Client: The target is an SDR family NAD(P)-dependent oxidoreductase from Flavobacterium, possibly just one domain of it: MEKNTINTILITGGAGFIGSNLCEYFLSKGNKVVCLDNFATGHRHNLKDFIDHPNFLLIEGDIRNPADCEKAVQ

The starting binder is an antibody Fv: VH: EVQLVESGGGLVQPGGSLRLSCAASGFSVSSAQIHWVRQSPGKGLEWVARIELQNDIRRYADSVKGRFTISADTSKNTAYLQMNSLRAEDTAIYYCSRPDWTPSGLNVYWGQGTLVTVSS VL: DIQMTQSPILLSASVGDRVTITCRASQDVGYFLAWYQQRTNGSPRLLIYSADNLASGVPSRFSGSRSGTDFTLTISSLQPEDIADYYCQQYNSATLTFGAGTKVEIK

Predicted structure:
Amino acid sequence: MEKNTINTILITGGAGFIGSNLCEYFLSKGNKVVCLDNFATGHRHNLKDFIDHPNFLLIEGDIRNPADCEKAVQ
Amino acid sequence: EVQLVESGGGLVQPGGSLRLSCAASGFSVSSAQIHWVRQSPGKGLEWVARIELQNDIRRYADSVKGRFTISADTSKNTAYLQMNSLRAEDTAIYYCSRPDWTPSGLNVYWGQGTLVTVSS
Amino acid sequence: DIQMTQSPILLSASVGDRVTITCRASQDVGYFLAWYQQRTNGSPRLLIYSADNLASGVPSRFSGSRSGTDFTLTISSLQPEDIADYYCQQYNSATLTFGAGTKVEIK
Repeated sequence: MEKNTINTILITGGAGFIGSNLCEYFLSKGNKVVCLDNFATGHRHNLKDFIDHPNFLLIEGDIRNPADCEKAVQ
Repeated sequence: EVQLVESGGGLVQPGGSLRLSCAASGFSVSSAQIHWVRQSPGKGLEWVARIELQNDIRRYADSVKGRFTISADTSKNTAYLQMNSLRAEDTAIYYCSRPDWTPSGLNVYWGQGTLVTVSS
Repeated sequence: DIQMTQSPILLSASVGDRVTITCRASQDVGYFLAWYQQRTNGSPRLLIYSADNLASGVPSRFSGSRSGTDFTLTISSLQPEDIADYYCQQYNSATLTFGAGTKVEIK
């Protein structure tokens, strides 16, 4: 019997169209979701339905910045 | 080791105010989610409020909204619950708690609680 | 707020019995449902998170399940140390809510 695996999931670009749907999907499965986005192409309104979710964490940052990446994988 | 220690409970008259403290050790309140949960003989456990400093989020149960304010002081690593316009139904043991996701899953840490009695 | 309707309020059973506690959410909470145990004079203890995941250090006789908005905590073989109050809690929305609790006792 396969059990649902629960993890902390990092979605880079999570405020984009595809990324935000991935955030919502993994949240719906009971995961903690961390979204790292610099908002170059992403939009805050894509996150509005789950931004307040207790298991959702938004980090405004850039994957090219090591400090932002370390914060996201904590 | 992670610890949460509540303080500031006591006896207060209806309409009064009281501030509870949740002193944290073993983690930083600036990067954590802190909750207040209360328990009364007639109602069991009731979630009251949460704070997430990292995303500037403060949320409250409808029963306390407008009367209670959650806050935190990162220099003291302490969360607070300011309770105003207290009513008899606010009488409870108040816990602070911290959910913490680890590689092995979710852990939730609790303090031992502090008693608030609202009575004339 | 999402209401959590928990039943029964009181459950009396014998040692070794299979016991089941149910919790219904007033709207979809996905898998964001926890079960807590609280013994007399103790703080709450997490038993189950994400509806069906056993928390660390919790005996395998405890299990959780989900069917839509209906959630179940099962103790496969009740032990004397399982005398406690049990609470479900949804954590899917901006505000969190507990069920009213179930007192489990040995008859």

Where does it sit?

Consultant: Every structure and outcome here comes from computation, so stronger or weaker binding is a prediction, never a measurement. I number each chain sequentially, using HC for heavy and LC for light. The HC lies along the target's Asp52 to Leu58, a loop running into a strand. The LC covers a helix end, from target Leu27 to Gly30, and also reaches Ile6, His53 and Asn55. This design is our first parent sequence.

Client: What does LC S93V do?

Consultant: The modelled interface deteriorates. LC Ser93, in CDR-L3, only grazes target Pro54, yet with valine no reliable pose emerges. So faint a contact doesn't explain the result.

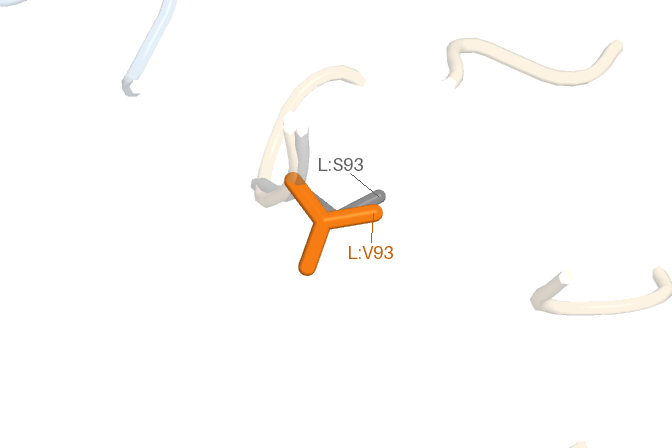
LC S93V has no target residue near enough to draw; in these close-ups, old side chains are gray, new ones orange and target residues blue. The close-ups each come from a single predicted structure, whose polar contacts are dashed; the description keeps to bonds found in a majority of the models.

Client: And HC R50N, in CDR-H2?

Consultant: Here too the modelled interface deteriorates. HC Arg50 hydrogen-bonds to the backbone of target Asp52 and rests against Pro54. The variant's placement is uncertain, but asparagine is probably too short to do both jobs.

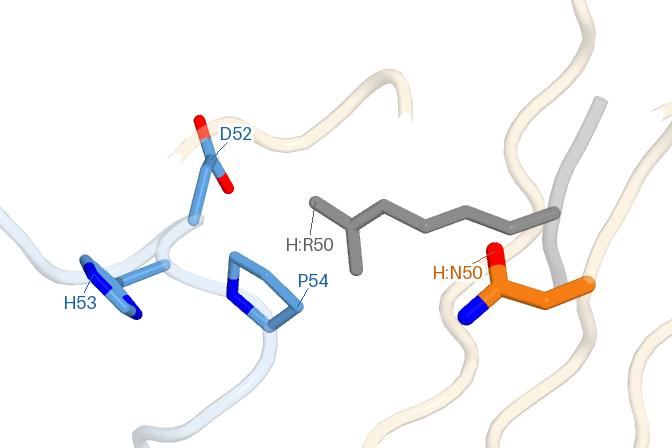
HC R50N is shown with target Asp52, His53 and Pro54.

Client: How does LC Y31K fare?

Consultant: It makes the modelled interface deteriorate. In CDR-L1, LC Tyr31 lies against target Lys29. There is no trustworthy model of the variant, though trading an aromatic ring for a positive charge beside another lysine is plausibly unfavorable.

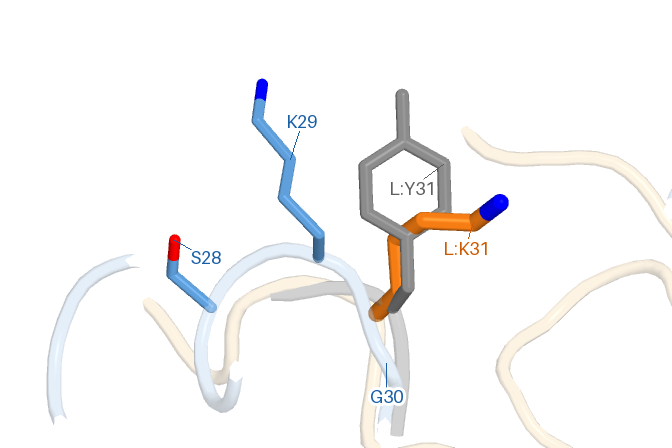
LC Y31K appears beside target Ser28, Lys29 and Gly30.

Client: What about LC F32Y + Y49K + N92I?

Consultant: Together they cause the modelled interface to deteriorate. In the parent sequence, LC Phe32 touches target Leu27, Gly30, His53 and Asn55, framework LC Tyr49 meets target Ile6, and LC Asn92 hydrogen-bonds to target His53. The variant finds no convincing pose, and I can't pin that on any one mutation.

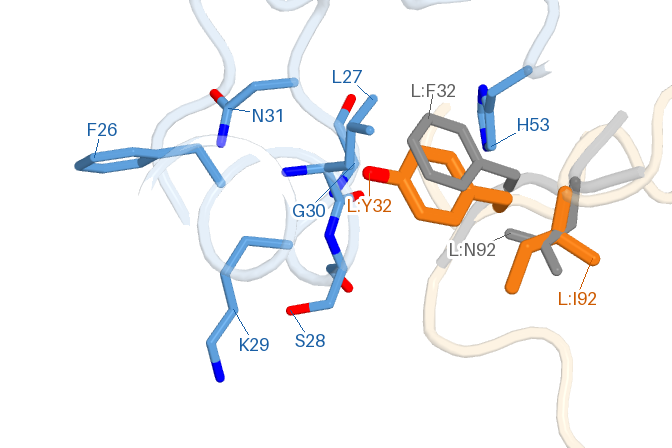
LC F32Y and N92I are shown near target Leu27, Gly30 and His53, with the variant laid onto the earlier design's pose.

Client: What happens with HC Q33I, in CDR-H1?

Consultant: The modelled interface deteriorates. HC Gln33 donates a hydrogen bond to the backbone of target Pro54. An isoleucine side chain cannot, which may be why the variant isn't placed with confidence.

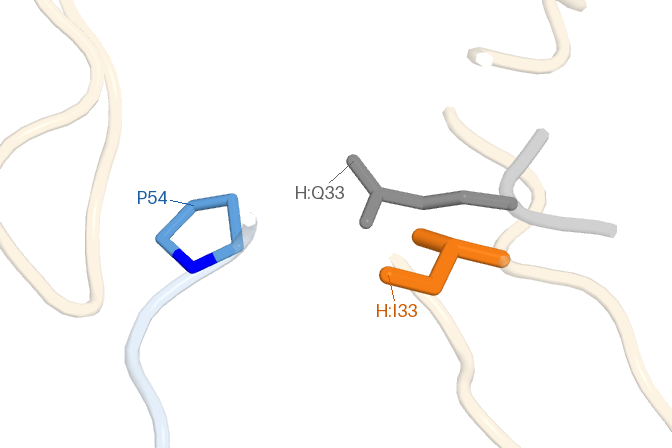
HC Q33I is drawn with target Pro54.

Client: And HC Q33H at the same position?

Consultant: With histidine the modelled interface also deteriorates, and the pose is again doubtful. Histidine can donate a hydrogen bond, so I infer that reaching target Pro54 takes glutamine's length and flexibility as well.

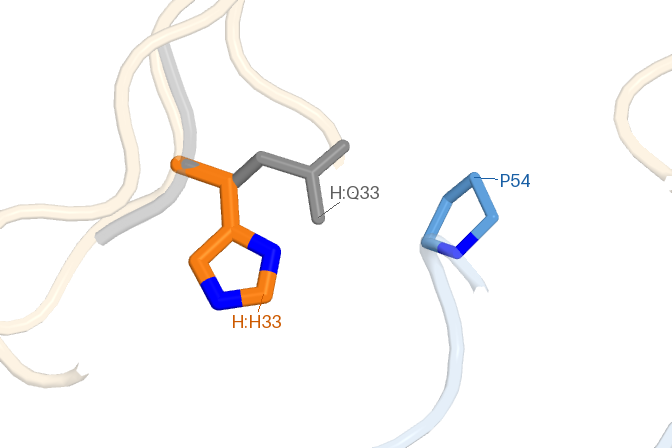
HC Q33H is shown by target Pro54, with the variant laid onto the earlier design's pose.

Client: How about HC Q33I + Q54W with LC F32H?

Consultant: The modelled interface deteriorates for this set. It removes the bond from HC Gln33 and replaces both HC Gln54, which leans on target Leu57, and LC Phe32 at the helix end. No dependable pose remains. Since HC Q33I is unfavorable alone, this says little about the other two.

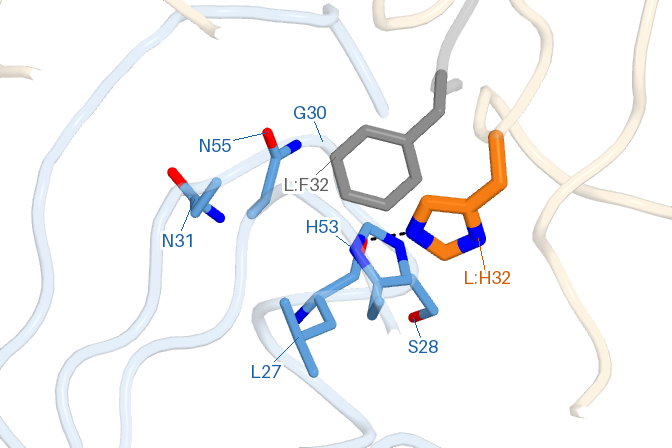
LC F32H is pictured among target Leu27, Gly30, His53 and Asn55.

Client: What does HC R50F give?

Consultant: A modelled interface that deteriorates, with no credible pose to inspect. Phenylalanine could in principle cover target Pro54, but cannot hydrogen-bond to the Asp52 backbone. Taken with the asparagine variant, this suggests the position needs a long hydrogen-bond donor.

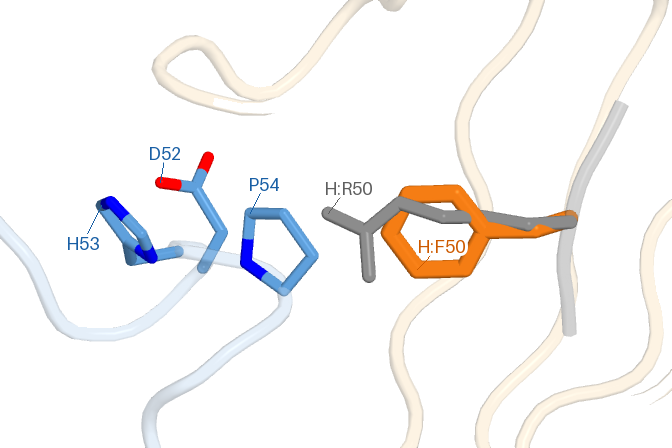
HC R50F sits alongside target Asp52, His53 and Pro54.

Client: And HC E52Q, in CDR-H2?

Consultant: The modelled interface improves. HC Glu52 hardly contacts target Phe56, whereas glutamine hydrogen-bonds to its backbone. The two side chains are nearly the same shape, but the amide can donate to a backbone carbonyl, which a charged carboxylate cannot. That likely accounts for the gain, and this variant becomes the parent sequence.

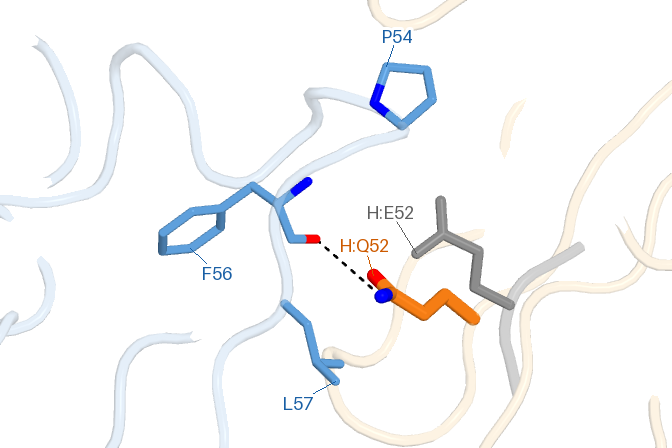
HC E52Q is shown with target Pro54, Phe56 and Leu57.

Client: What comes of HC Q54E with LC G30N + F32N?

Consultant: The modelled interface improves greatly. HC Glu54 keeps glutamine's contact with target Leu57 and adds a salt bridge to Lys71. LC Asn30 rests on target Ser28, where glycine had no lasting contact. LC Asn32 exchanges the phenyl ring's broad packing for hydrogen bonds to target His53 and the Leu27 backbone.

Nearby, LC Tyr31 gains a backbone-to-backbone hydrogen bond with target Ser28 and LC Leu96 meets target Pro54, while LC Asn92 loses its bond to target His53. A small amide may suit the helix end's exposed backbone better than a ring, but the credit belongs to the set. All three mutations enter the parent sequence.

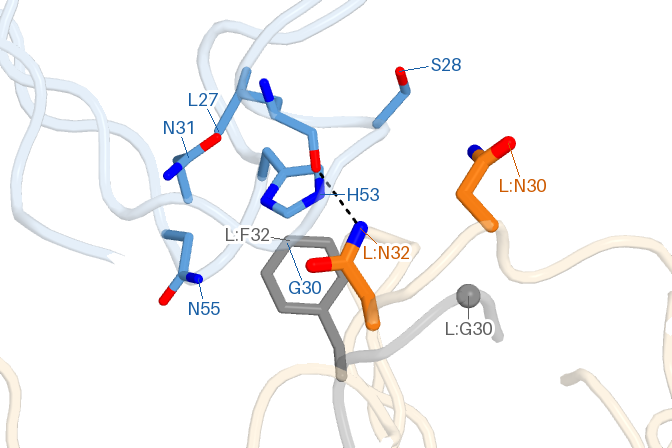
LC F32N and G30N are drawn with target Leu27, Ser28, Gly30, His53 and Asn55.

Client: What is the effect of HC N55M, in CDR-H2?

Consultant: The modelled interface deteriorates sharply. HC Asn55 packs against target Leu58 and hydrogen-bonds to its backbone. Methionine touches more of the target, namely Ile51, Phe56, Leu57 and Leu58, but gives up that bond. HC Glu54 also leaves target Leu57, and HC Ile57 leaves target Asp52, although HC Trp101 picks up target Leu57. The extra nonpolar contact apparently can't compensate, so the parent sequence keeps asparagine.

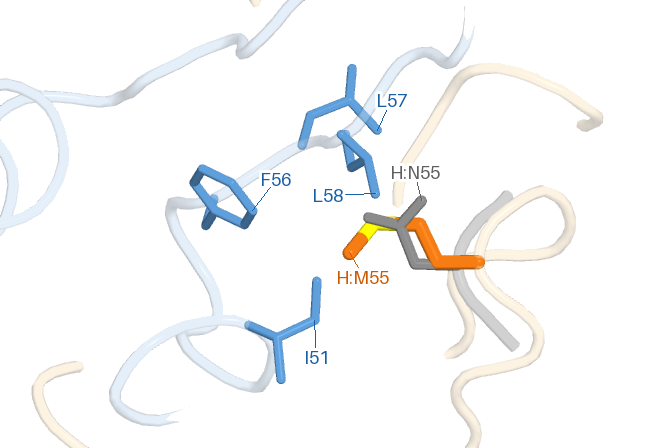
HC N55M appears with target Ile51, Phe56, Leu57 and Leu58.

Client: And LC Y91M, in CDR-L3?

Consultant: With this one the modelled interface improves. LC Tyr91 lies against target Pro54 and Asn55, and methionine keeps only Pro54. However, LC Asn32 now hydrogen-bonds to target Asn55, and HC Trp101 shifts from target Pro54 to Ile6. The slimmer side chain may give its neighbors room to settle. It joins the parent sequence.

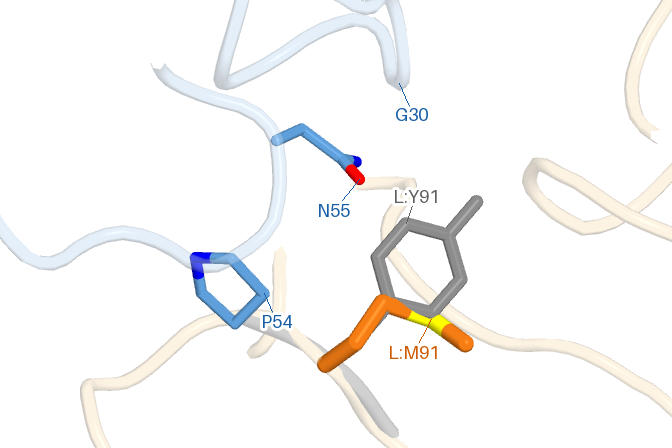
LC Y91M is shown near target Gly30, Pro54 and Asn55.

Client: How does HC N55L do?

Consultant: The modelled interface deteriorates. Leucine is close to asparagine in size and contacts target Leu57 and Leu58, but cannot make the backbone hydrogen bond. HC Ile57 and Arg59 both stop packing against target Asp52, while HC Trp101 gains target Asn55. This points to the amide mattering beyond its shape.

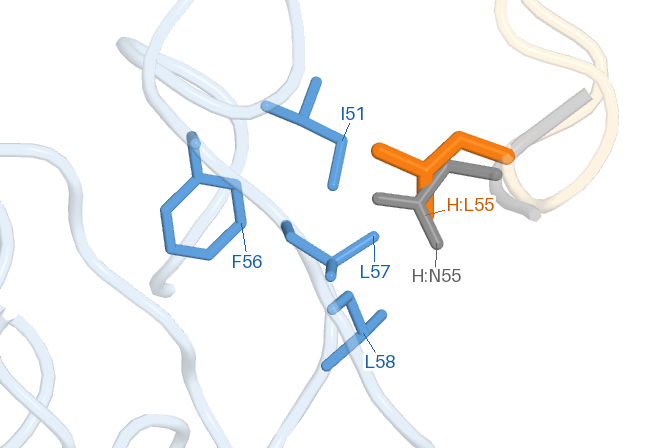
HC N55L is pictured with target Ile51, Phe56, Leu57 and Leu58.

Client: What about HC I57T, in the same loop?

Consultant: That mutation makes the modelled interface deteriorate. HC Ile57 rests on target Asp52, while the smaller threonine holds no stable contact. The losses spread: HC Glu54 drops its salt bridge to target Lys71, and HC Asn55 loses both its bond and its packing with target Leu58. Isoleucine seems to brace CDR-H2, and it stays.

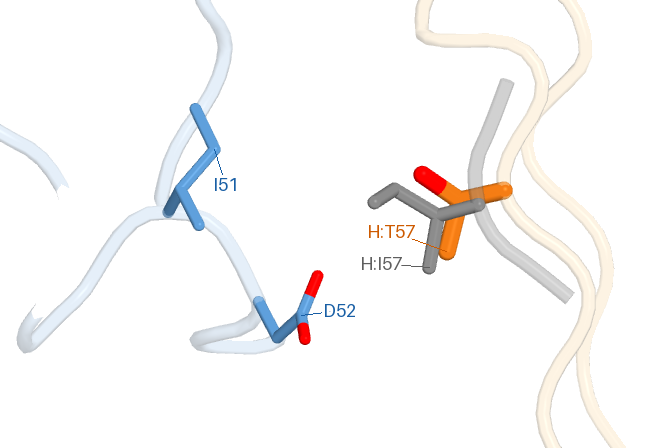
HC I57T is drawn beside target Ile51 and Asp52.

Client: And HC N55W?

Consultant: The modelled interface deteriorates by a wide margin. Tryptophan spreads over target Leu57, Leu58 and Ile59 without asparagine's backbone bond. HC Glu54 loses its packing on target Leu57, and HC Ile57 and Arg59 lose theirs on target Asp52, though HC Trp101 gains target Asn55. All three replacements here forfeit the same bond, and the two longer ones fare worst, perhaps because they also crowd the loop.

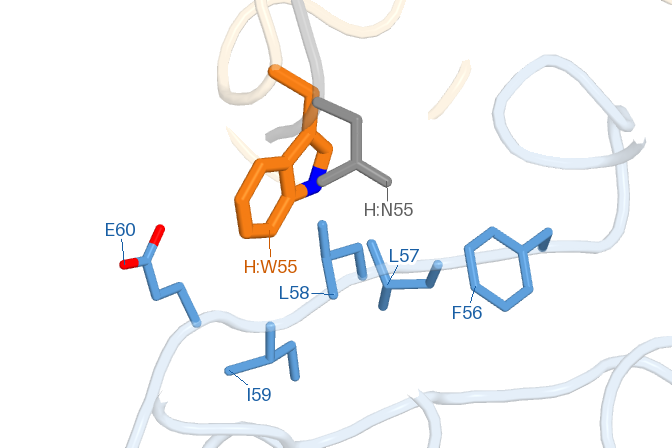
HC N55W is shown along target Phe56 to Glu60.

Client: Which design is best overall?

Consultant: The one carrying HC E52Q + Q54E and LC G30N + F32N + Y91M. Its interface is confidently predicted and greatly improved over the start.

Its sequence is: VH: EVQLVESGGGLVQPGGSLRLSCAASGFSVSSAQIHWVRQSPGKGLEWVARIQLENDIRRYADSVKGRFTISADTSKNTAYLQMNSLRAEDTAIYYCSRPDWTPSGLNVYWGQGTLVTVSS VL: DIQMTQSPILLSASVGDRVTITCRASQDVNYNLAWYQQRTNGSPRLLIYSADNLASGVPSRFSGSRSGTDFTLTISSLQPEDIADYYCQQMNSATLTFGAGTKVEIK

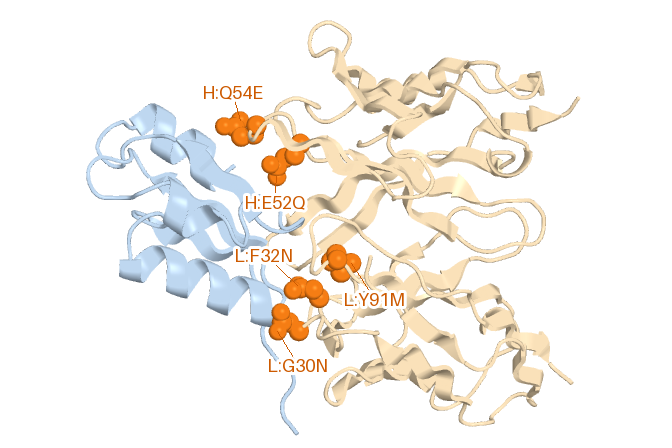
The whole final complex has the target in pale blue, the binder in pale orange and side chains that differ from the start as orange spheres.

Client: So what does this target want from a binder?

Consultant: The predictions favor hydrogen-bond donors that reach its exposed backbone: HC Arg50 to target Asp52, HC Gln33 to target Pro54, HC Gln52 to target Phe56 and HC Asn55 to target Leu58. HC Ile57 appears to support that row. Opposite charges flank it, with HC Arg59 at target Asp52 and HC Glu54 at target Lys71, though neither is tested alone.

At the helix end they favor LC Tyr31 against target Lys29, and small amides at LC Asn30 and Asn32, whose support comes as a set with HC Glu54. Nonpolar contact suits target Pro54, through LC Met91 and Leu96, and target Ile6, through HC Trp101 and LC Tyr49.

They disfavor lysine at LC position 31, valine at LC position 93, threonine at HC position 57 and, above all, trading a backbone hydrogen bond for hydrophobic bulk, even when the new side chain touches more of the target.